# Side-chain swaps in a nanobody modelled against an Arabidopsis GST C-terminal domain

A cysteine at the end of a helix marked the site studied here, on a GST C-terminal domain-containing protein from Arabidopsis. On one side of it lay a hydrophobic helical surface rich in phenylalanine, and on the other a short loop leading to a helix bearing histidines. The binder was a nanobody of 117 residues. All structures and changes in binding described here were computed, and none was measured.

Target sequence: MNVGFVSMARADEKGREVLAEKARELIMYLEKELVGKDYFGGKTVGFLDFVAGSLIPFCLERGWEGIGLEVITEEKFPEFKKWVRNLEKVEIVKDCVPPREKHVEHMNYMTERVRSS

Starting nanobody: QVQLQESGGGLVQPGGSLRLSCAASGSISDYNRVGWYRQAPGKQREPVAISLGKGITVYAEPVKGRFTISRDNAQNKVYLQMNSLKPEDTAVYYCWLVDLWDFDFSWGQGTQVTVSS

Residues are numbered sequentially along each chain, without an antibody numbering scheme. The cysteine, target Cys96, was approached by the nanobody's CDR1 and CDR2 loops. CDR2 and nearby framework residues covered target Phe47 and Phe50, while CDR3 reached from target Leu55 and Cys59 to His103 and His106. Each mutant was made from and compared with the current lead, initially the starting nanobody. All swaps were in the nanobody.

## V58L

Val58 in CDR2 lay against target Phe47 and Phe50. Lengthening it to leucine was expected to leave affinity about the same, and the lead was unchanged. The leucine met Phe50 but no longer Phe47, so the extra carbon seemed to shift the hydrophobic contact without improving it.

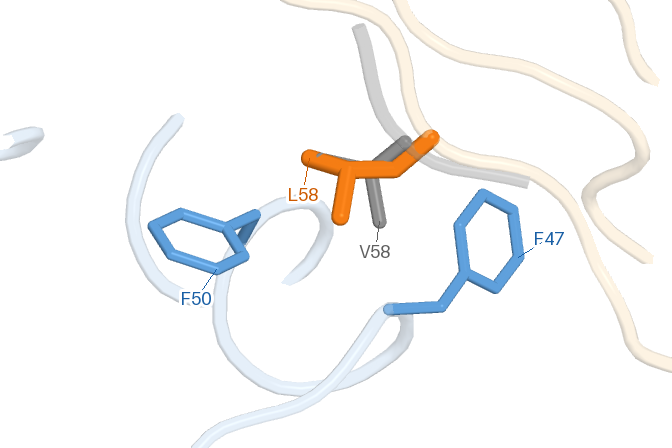
V58L beside target Phe47 and Phe50, with the old side chain in gray, the new one in orange and target residues in blue. Throughout, dashed lines are the polar contacts of just the one model drawn; only those that persist from model to model count as bonds in the text.

## L100Y

Leu100 in CDR3 nestled among target Ser54, Phe58, Cys59 and Pro98, and its backbone hydrogen-bonded to target His103. The swap to tyrosine was expected to reduce affinity and was dropped. Tyrosine formed hydrogen bonds to His103 and the Phe58 backbone, but the nanobody's neighboring Trp101 lost its backbone bond to His103. The large ring probably disturbed the seating of the loop.

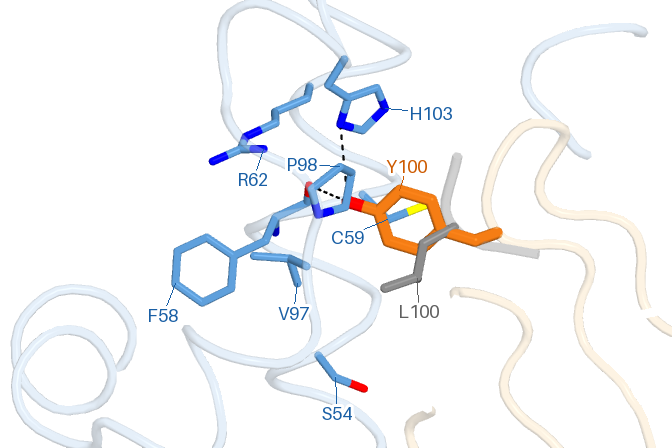
L100Y among target Ser54, Phe58, Cys59, Pro98 and His103.

## L100F

Phenylalanine, lacking tyrosine's hydroxyl, replaced the same leucine between target Phe58, Cys59 and Pro98. This too was expected to reduce affinity, so leucine stayed. The ring touched those residues and target His103, yet the backbone bonds from nanobody positions 100 and 101 to His103 were absent. Together the two mutants suggested that a six-membered ring fitted poorly, with or without a hydroxyl.

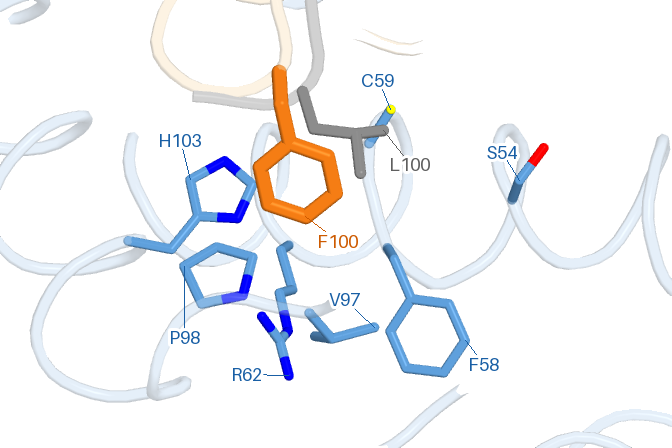
L100F with target Phe58, Cys59, Pro98 and His103.

## L52K

Leu52 in CDR2 bridged target Phe50 and Cys96. Lysine in its place was expected to reduce affinity sharply and was discarded. The complex could not be modelled reliably, so no new contacts could be assigned. A plausible cause was the cost of burying a charge against a nonpolar surface.

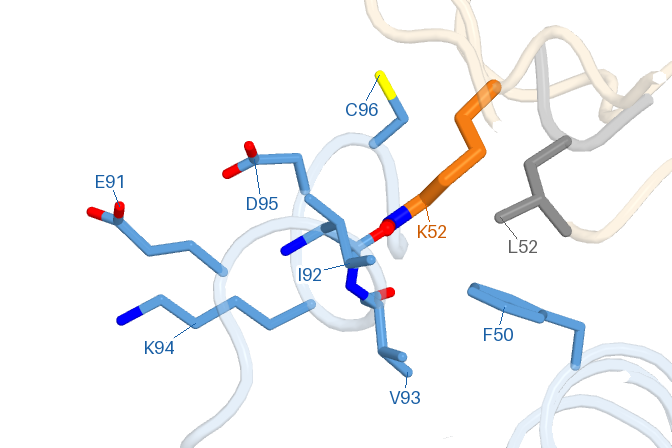
L52K near target Phe50, Ile92, Asp95 and Cys96.

## L52I

The leucine touching target Phe50 and Cys96 was next exchanged for its isomer, isoleucine. Little change in affinity was expected, and the lead stood. Isoleucine preserved both contacts, although framework Ala60 slipped off target Phe47. Hydrophobic character apparently mattered more at this position than the placement of the branch.

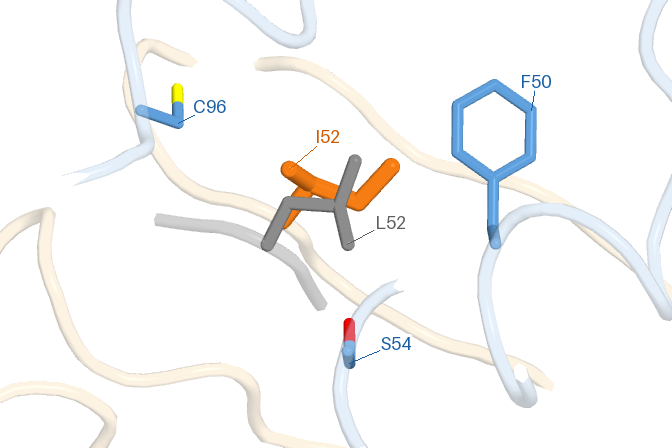
L52I beside target Phe50, Ser54 and Cys96.

## R33L/W101Q

Arg33 in CDR1 hydrogen-bonded to target Ser54 and the backbone of target Cys96. Trp101 in CDR3 rested on target Pro98, Lys102, His103 and His106, with hydrogen bonds to both histidines. Replacing them with leucine and glutamine, respectively, was expected to reduce affinity greatly, and neither swap was kept. No dependable binding arrangement emerged. Polar anchoring and a broad ring surface had been removed together, and this mutant alone could not apportion the loss.

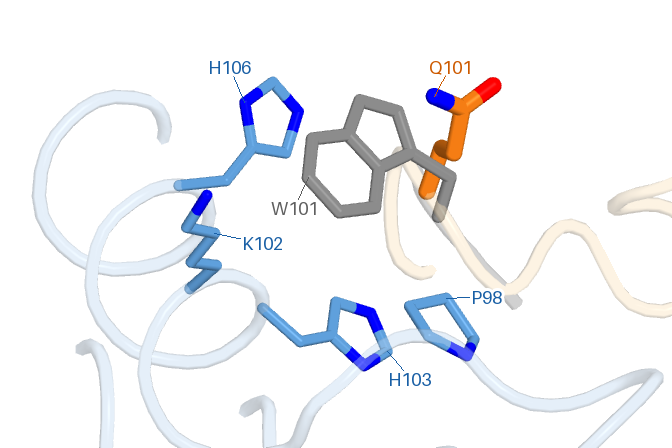
The W101Q swap with target Pro98, Lys102, His103 and His106.

## R33L

Here leucine alone replaced Arg33, the hydrogen-bond partner of target Ser54 and Cys96. A reduction in affinity was expected, and arginine was retained. Leucine only grazed Ser54, presumably missing both the reach and the donor groups of arginine. The penalty was milder than in the double mutant, implying that W101Q had added to that loss.

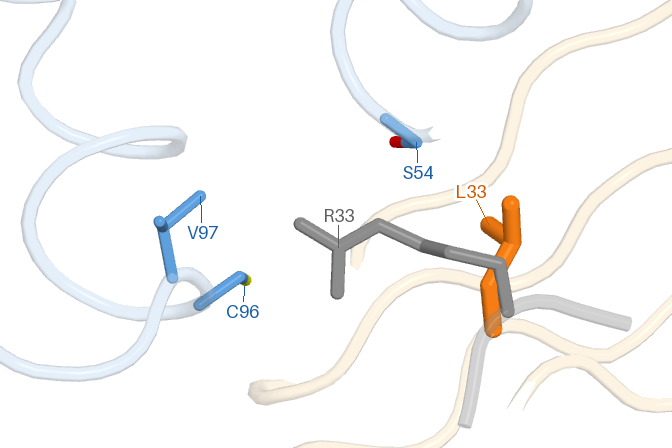
R33L near target Ser54, Cys96 and Val97.

## G53K/V98S

Gly53 in CDR2 made only marginal contact with target Cys96, while Val98 in CDR3 leaned on target Cys59. The mutant with lysine and serine at these positions was expected to have reduced affinity and was set aside. Lysine reached Cys96 and bonded to the backbone of target Asp95, but serine found no stable partner. Nanobody Trp101 and Asp102 also lost hydrogen bonds to target His103 and His106, respectively. Either swap could have been responsible.

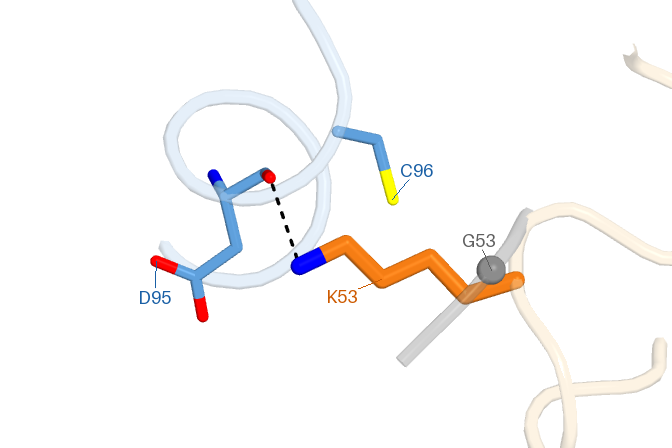
The G53K swap beside target Asp95 and Cys96.

## D30L/V98I

Asp30 in CDR1, at the fringe of target Cys96, became leucine, and Val98, against target Cys59, became isoleucine. Expected affinity hardly moved, and the pair was not adopted. The leucine settled against Cys96, while the isoleucine traded Cys59 for target Leu55. The added hydrophobic bulk appeared to be tolerated without net benefit.

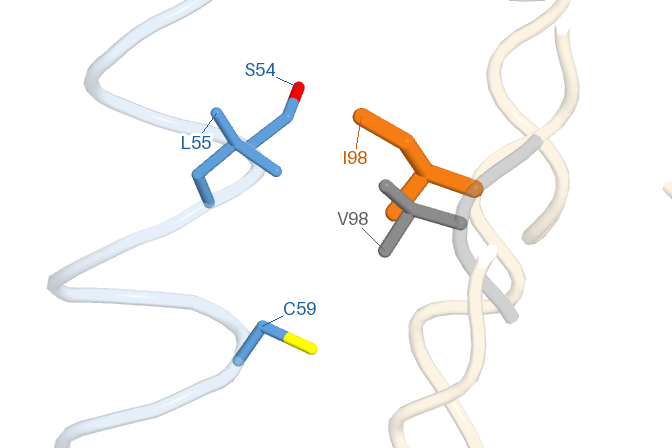
The V98I swap with target Ser54, Leu55 and Cys59.

## Y59R

Tyr59 in CDR2 merely brushed target Phe47. With arginine there, affinity was expected to be much as before, leaving the lead in place. Arginine was equally peripheral, which probably explained why a charge was accepted, although nanobody Trp101 lost a backbone bond to target His106.

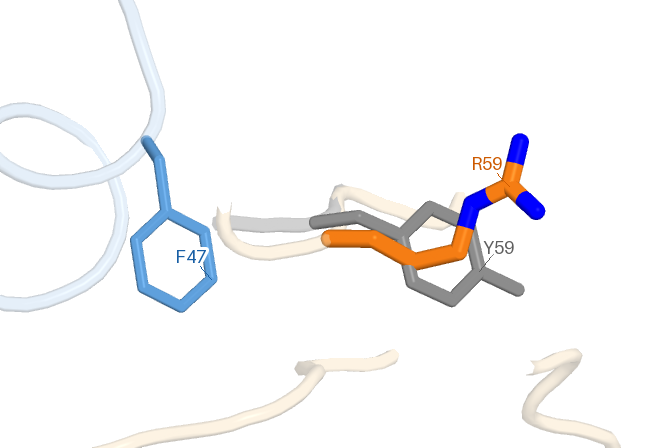
Y59R near target Phe47.

## D99E

Asp99 in CDR3 had only a glancing contact with target Cys59. Extension to glutamate was expected neither to enhance nor to reduce affinity, and it was not carried forward. Glutamate remained at the margin, apparently with no partner for the longer acidic side chain to reach.

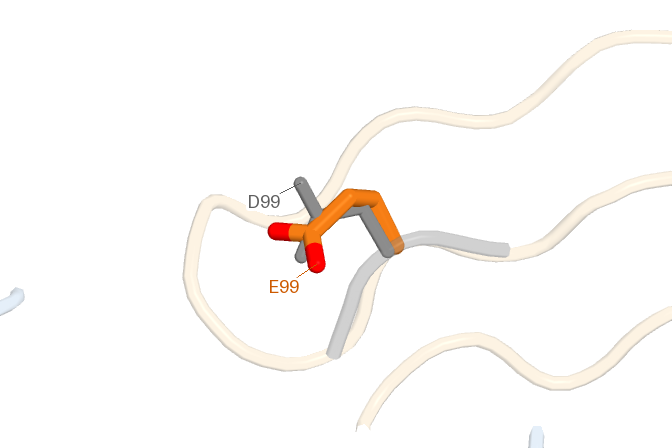
D99E, with no target residue close enough to be drawn.

## G53Y

Gly53, just within reach of target Cys96, was changed on its own to tyrosine. The swap was expected to reduce affinity, so glycine remained. The ring lay against Cys96 and no other contacts were lost, leaving the result unexplained by contacts. Since the earlier mutant with lysine here also fared worse, the CDR2 turn may have depended on glycine's small size or backbone freedom.

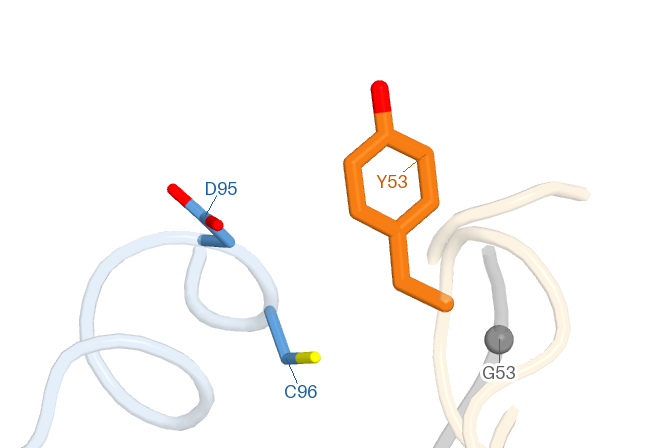
G53Y beside target Asp95 and Cys96.

## F103L

Phe103 in CDR3 contacted target Phe5, Cys59, Leu60 and Met107. Trimming it to leucine was expected to enhance affinity, and this mutant became the current lead. Leucine kept Cys59 and Met107 but exchanged Phe5 and Leu60 for target Arg62 and His103. The smaller, more flexible side chain probably fitted better between the helices, enough to outweigh a lost backbone bond from nanobody Trp101 to target His106.

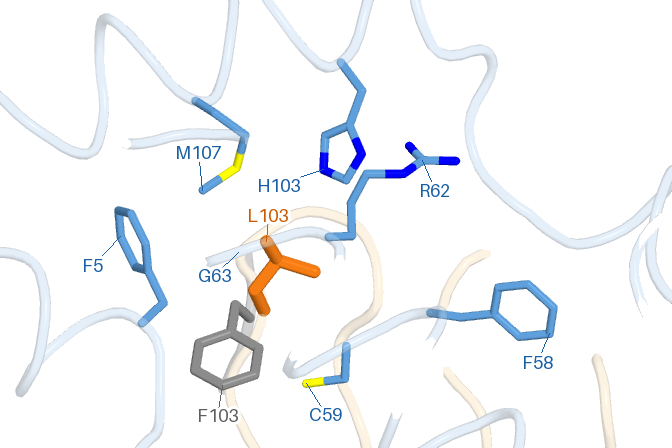
F103L among target Phe5, Cys59, Arg62, His103 and Met107.

## D104E

Asp104 in CDR3 sat at the edge of the interface, scarcely meeting target Cys59. No appreciable change in affinity was expected from glutamate, and the F103L lead was retained. The longer side chain only skimmed target Val6 and Cys59, neither of which offered a complementary charge.

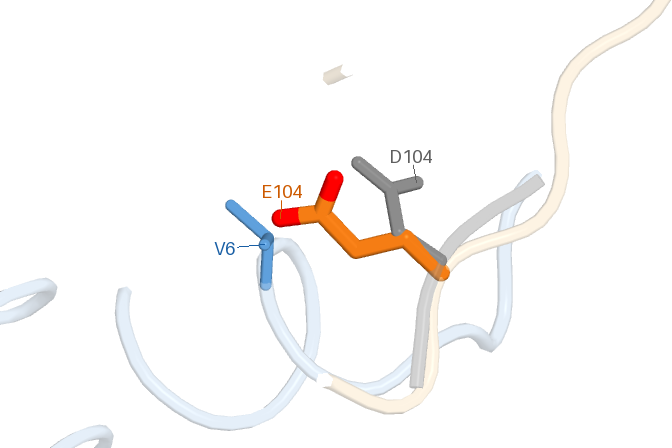
D104E near target Val6.

## Y59L/L100H

Tyr59, marginal to target Phe47, became leucine, and Leu100 became histidine. In the current lead, Leu100 touched target Phe58, Cys59 and Pro98 and bonded through its backbone to target His103. The pair was expected to enhance affinity, and both swaps joined F103L in the lead.

The new Leu59 remained peripheral, whereas His100 contacted Phe58 and hydrogen-bonded to the backbone of target Ser54. Nanobody Tyr31, Leu52 and Asp102 gained contacts with target Cys96, Ile92 and Met110, respectively. A compact polar ring may have suited a space that phenylalanine and tyrosine did not, but neither swap was tested alone, so the gain belonged to the pair.

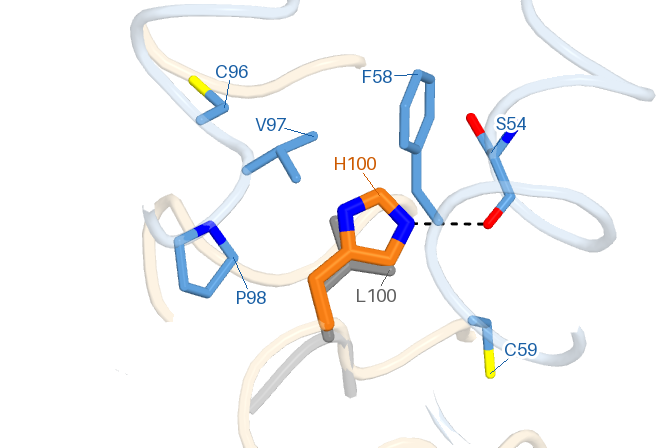
The L100H swap with target Ser54, Phe58, Cys59 and Pro98.

## W101L

Trp101 now lay across target Pro98, His103 and His106 and hydrogen-bonded to both histidines. Leucine was expected to give similar affinity, and the lead kept tryptophan. Only the backbone bond to His103 survived, and nanobody Asp102 lost its contacts with His106 and target Met110. The contacts did not explain why so much could be shed at no evident cost. Leucine may have preserved a nonpolar character that glutamine lacked, though the two were tested in different backgrounds.

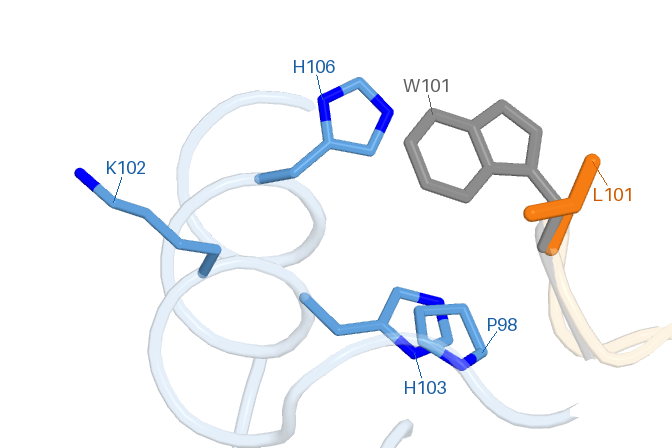
W101L beside target Pro98, Lys102, His103 and His106.

## V58L

Val58, still against target Phe47 and Phe50, was again changed to leucine, now alongside Y59L/L100H/F103L. In this setting the swap was expected to enhance affinity, and it entered the lead. Leucine held both rings, nanobody Arg33 gained bonds to the backbone of target Ser54 and Phe58, and nanobody Trp96 met target Leu55. Nanobody Tyr31 left target Cys96 and Pro98, and Ile50 left Phe50. The intervening swaps had probably altered the seating enough for a previously neutral change to become useful.

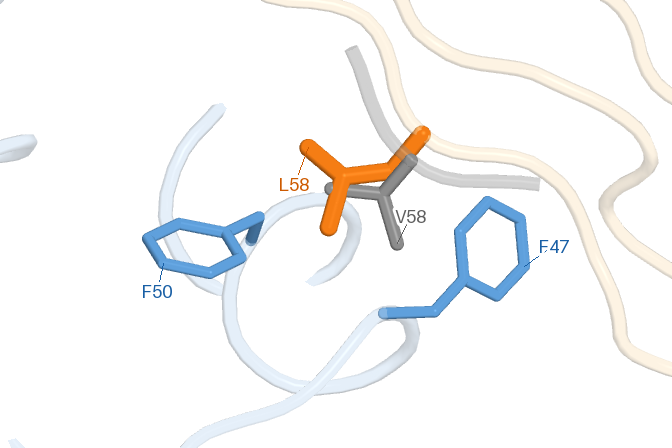
V58L with target Phe47 and Phe50.

## F105L

Phe105 in CDR3 rested against target Leu55. Affinity was expected to be essentially unchanged with leucine, and the lead stayed as it was. Leucine made the same contact, suggesting that a nonpolar side chain sufficed without an aromatic ring.

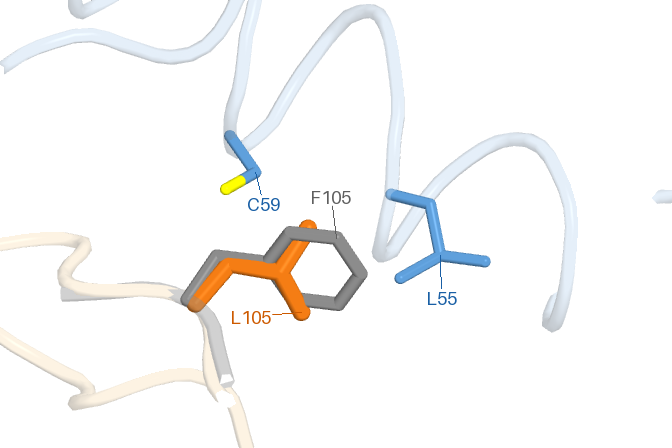
F105L near target Leu55 and Cys59.

## L58F

The newly installed Leu58, spanning target Phe47 and Phe50, was enlarged to phenylalanine. The expected affinity was comparable, and leucine was kept. The ring touched Phe50 but not Phe47, so an aromatic partner seemed to offer no advantage on this aromatic surface.

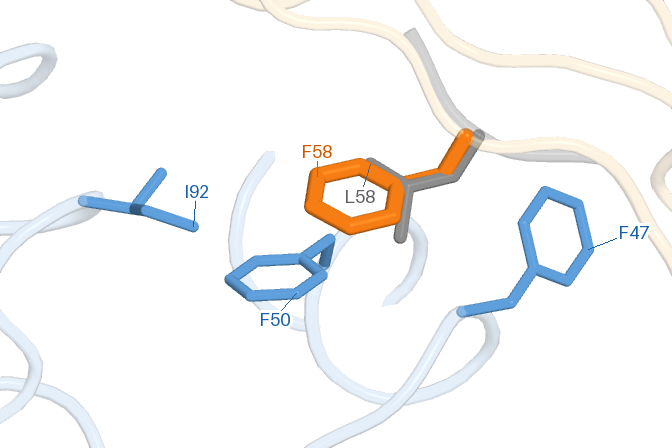
L58F with target Phe47, Phe50 and Ile92.

## The resulting nanobody

The best design overall carried V58L/Y59L/L100H/F103L. It was expected to have greatly enhanced affinity relative to the start, and its interface was modelled with confidence. In this model, nanobody His100 lay against target Val97 and Pro98 without its earlier bond to Ser54, so that bond could not be regarded as a fixed feature.

Final nanobody: QVQLQESGGGLVQPGGSLRLSCAASGSISDYNRVGWYRQAPGKQREPVAISLGKGITLLAEPVKGRFTISRDNAQNKVYLQMNSLKPEDTAVYYCWLVDHWDLDFSWGQGTQVTVSS

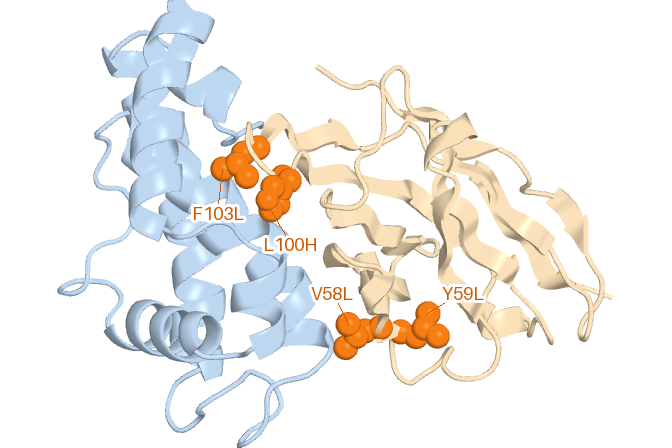
The whole final complex, with the target in pale blue, the nanobody in pale orange and the side chains that differ from the start as orange spheres.

## What the predictions favored at this site

The predictions favored a nonpolar cover for target Phe47, Phe50 and Val51, supplied by nanobody Pro47, Ile50, Leu52, Leu58 and Ala60. Position 52 accepted leucine or isoleucine but not lysine. At position 58, leucine improved on valine only in the later background, and phenylalanine added nothing further. Beside this patch, Arg33 was preferred to leucine, probably because it could donate hydrogen bonds to the target around Ser54. Glycine was best left at position 53.

In CDR3, the predictions favored moderate size at key positions. Leucine was preferred to phenylalanine at position 103, against target Cys59, His103 and Met107. Position 100 did best with histidine, introduced together with Y59L, and disfavored phenylalanine and tyrosine. Nanobody positions 98 and 105 accommodated alternative hydrophobic side chains near target Cys59 and Leu55. Position 101 accepted tryptophan or leucine, each with a backbone bond to target His103, whereas glutamine appeared harmful alongside R33L. Peripheral nanobody positions 59, 99 and 104 were indifferent to the single swaps tried. The main things to avoid were a charge against target Phe50, removal of the nanobody's Arg33, and large rings at positions 53 and 100, where new contacts came with weaker predicted binding.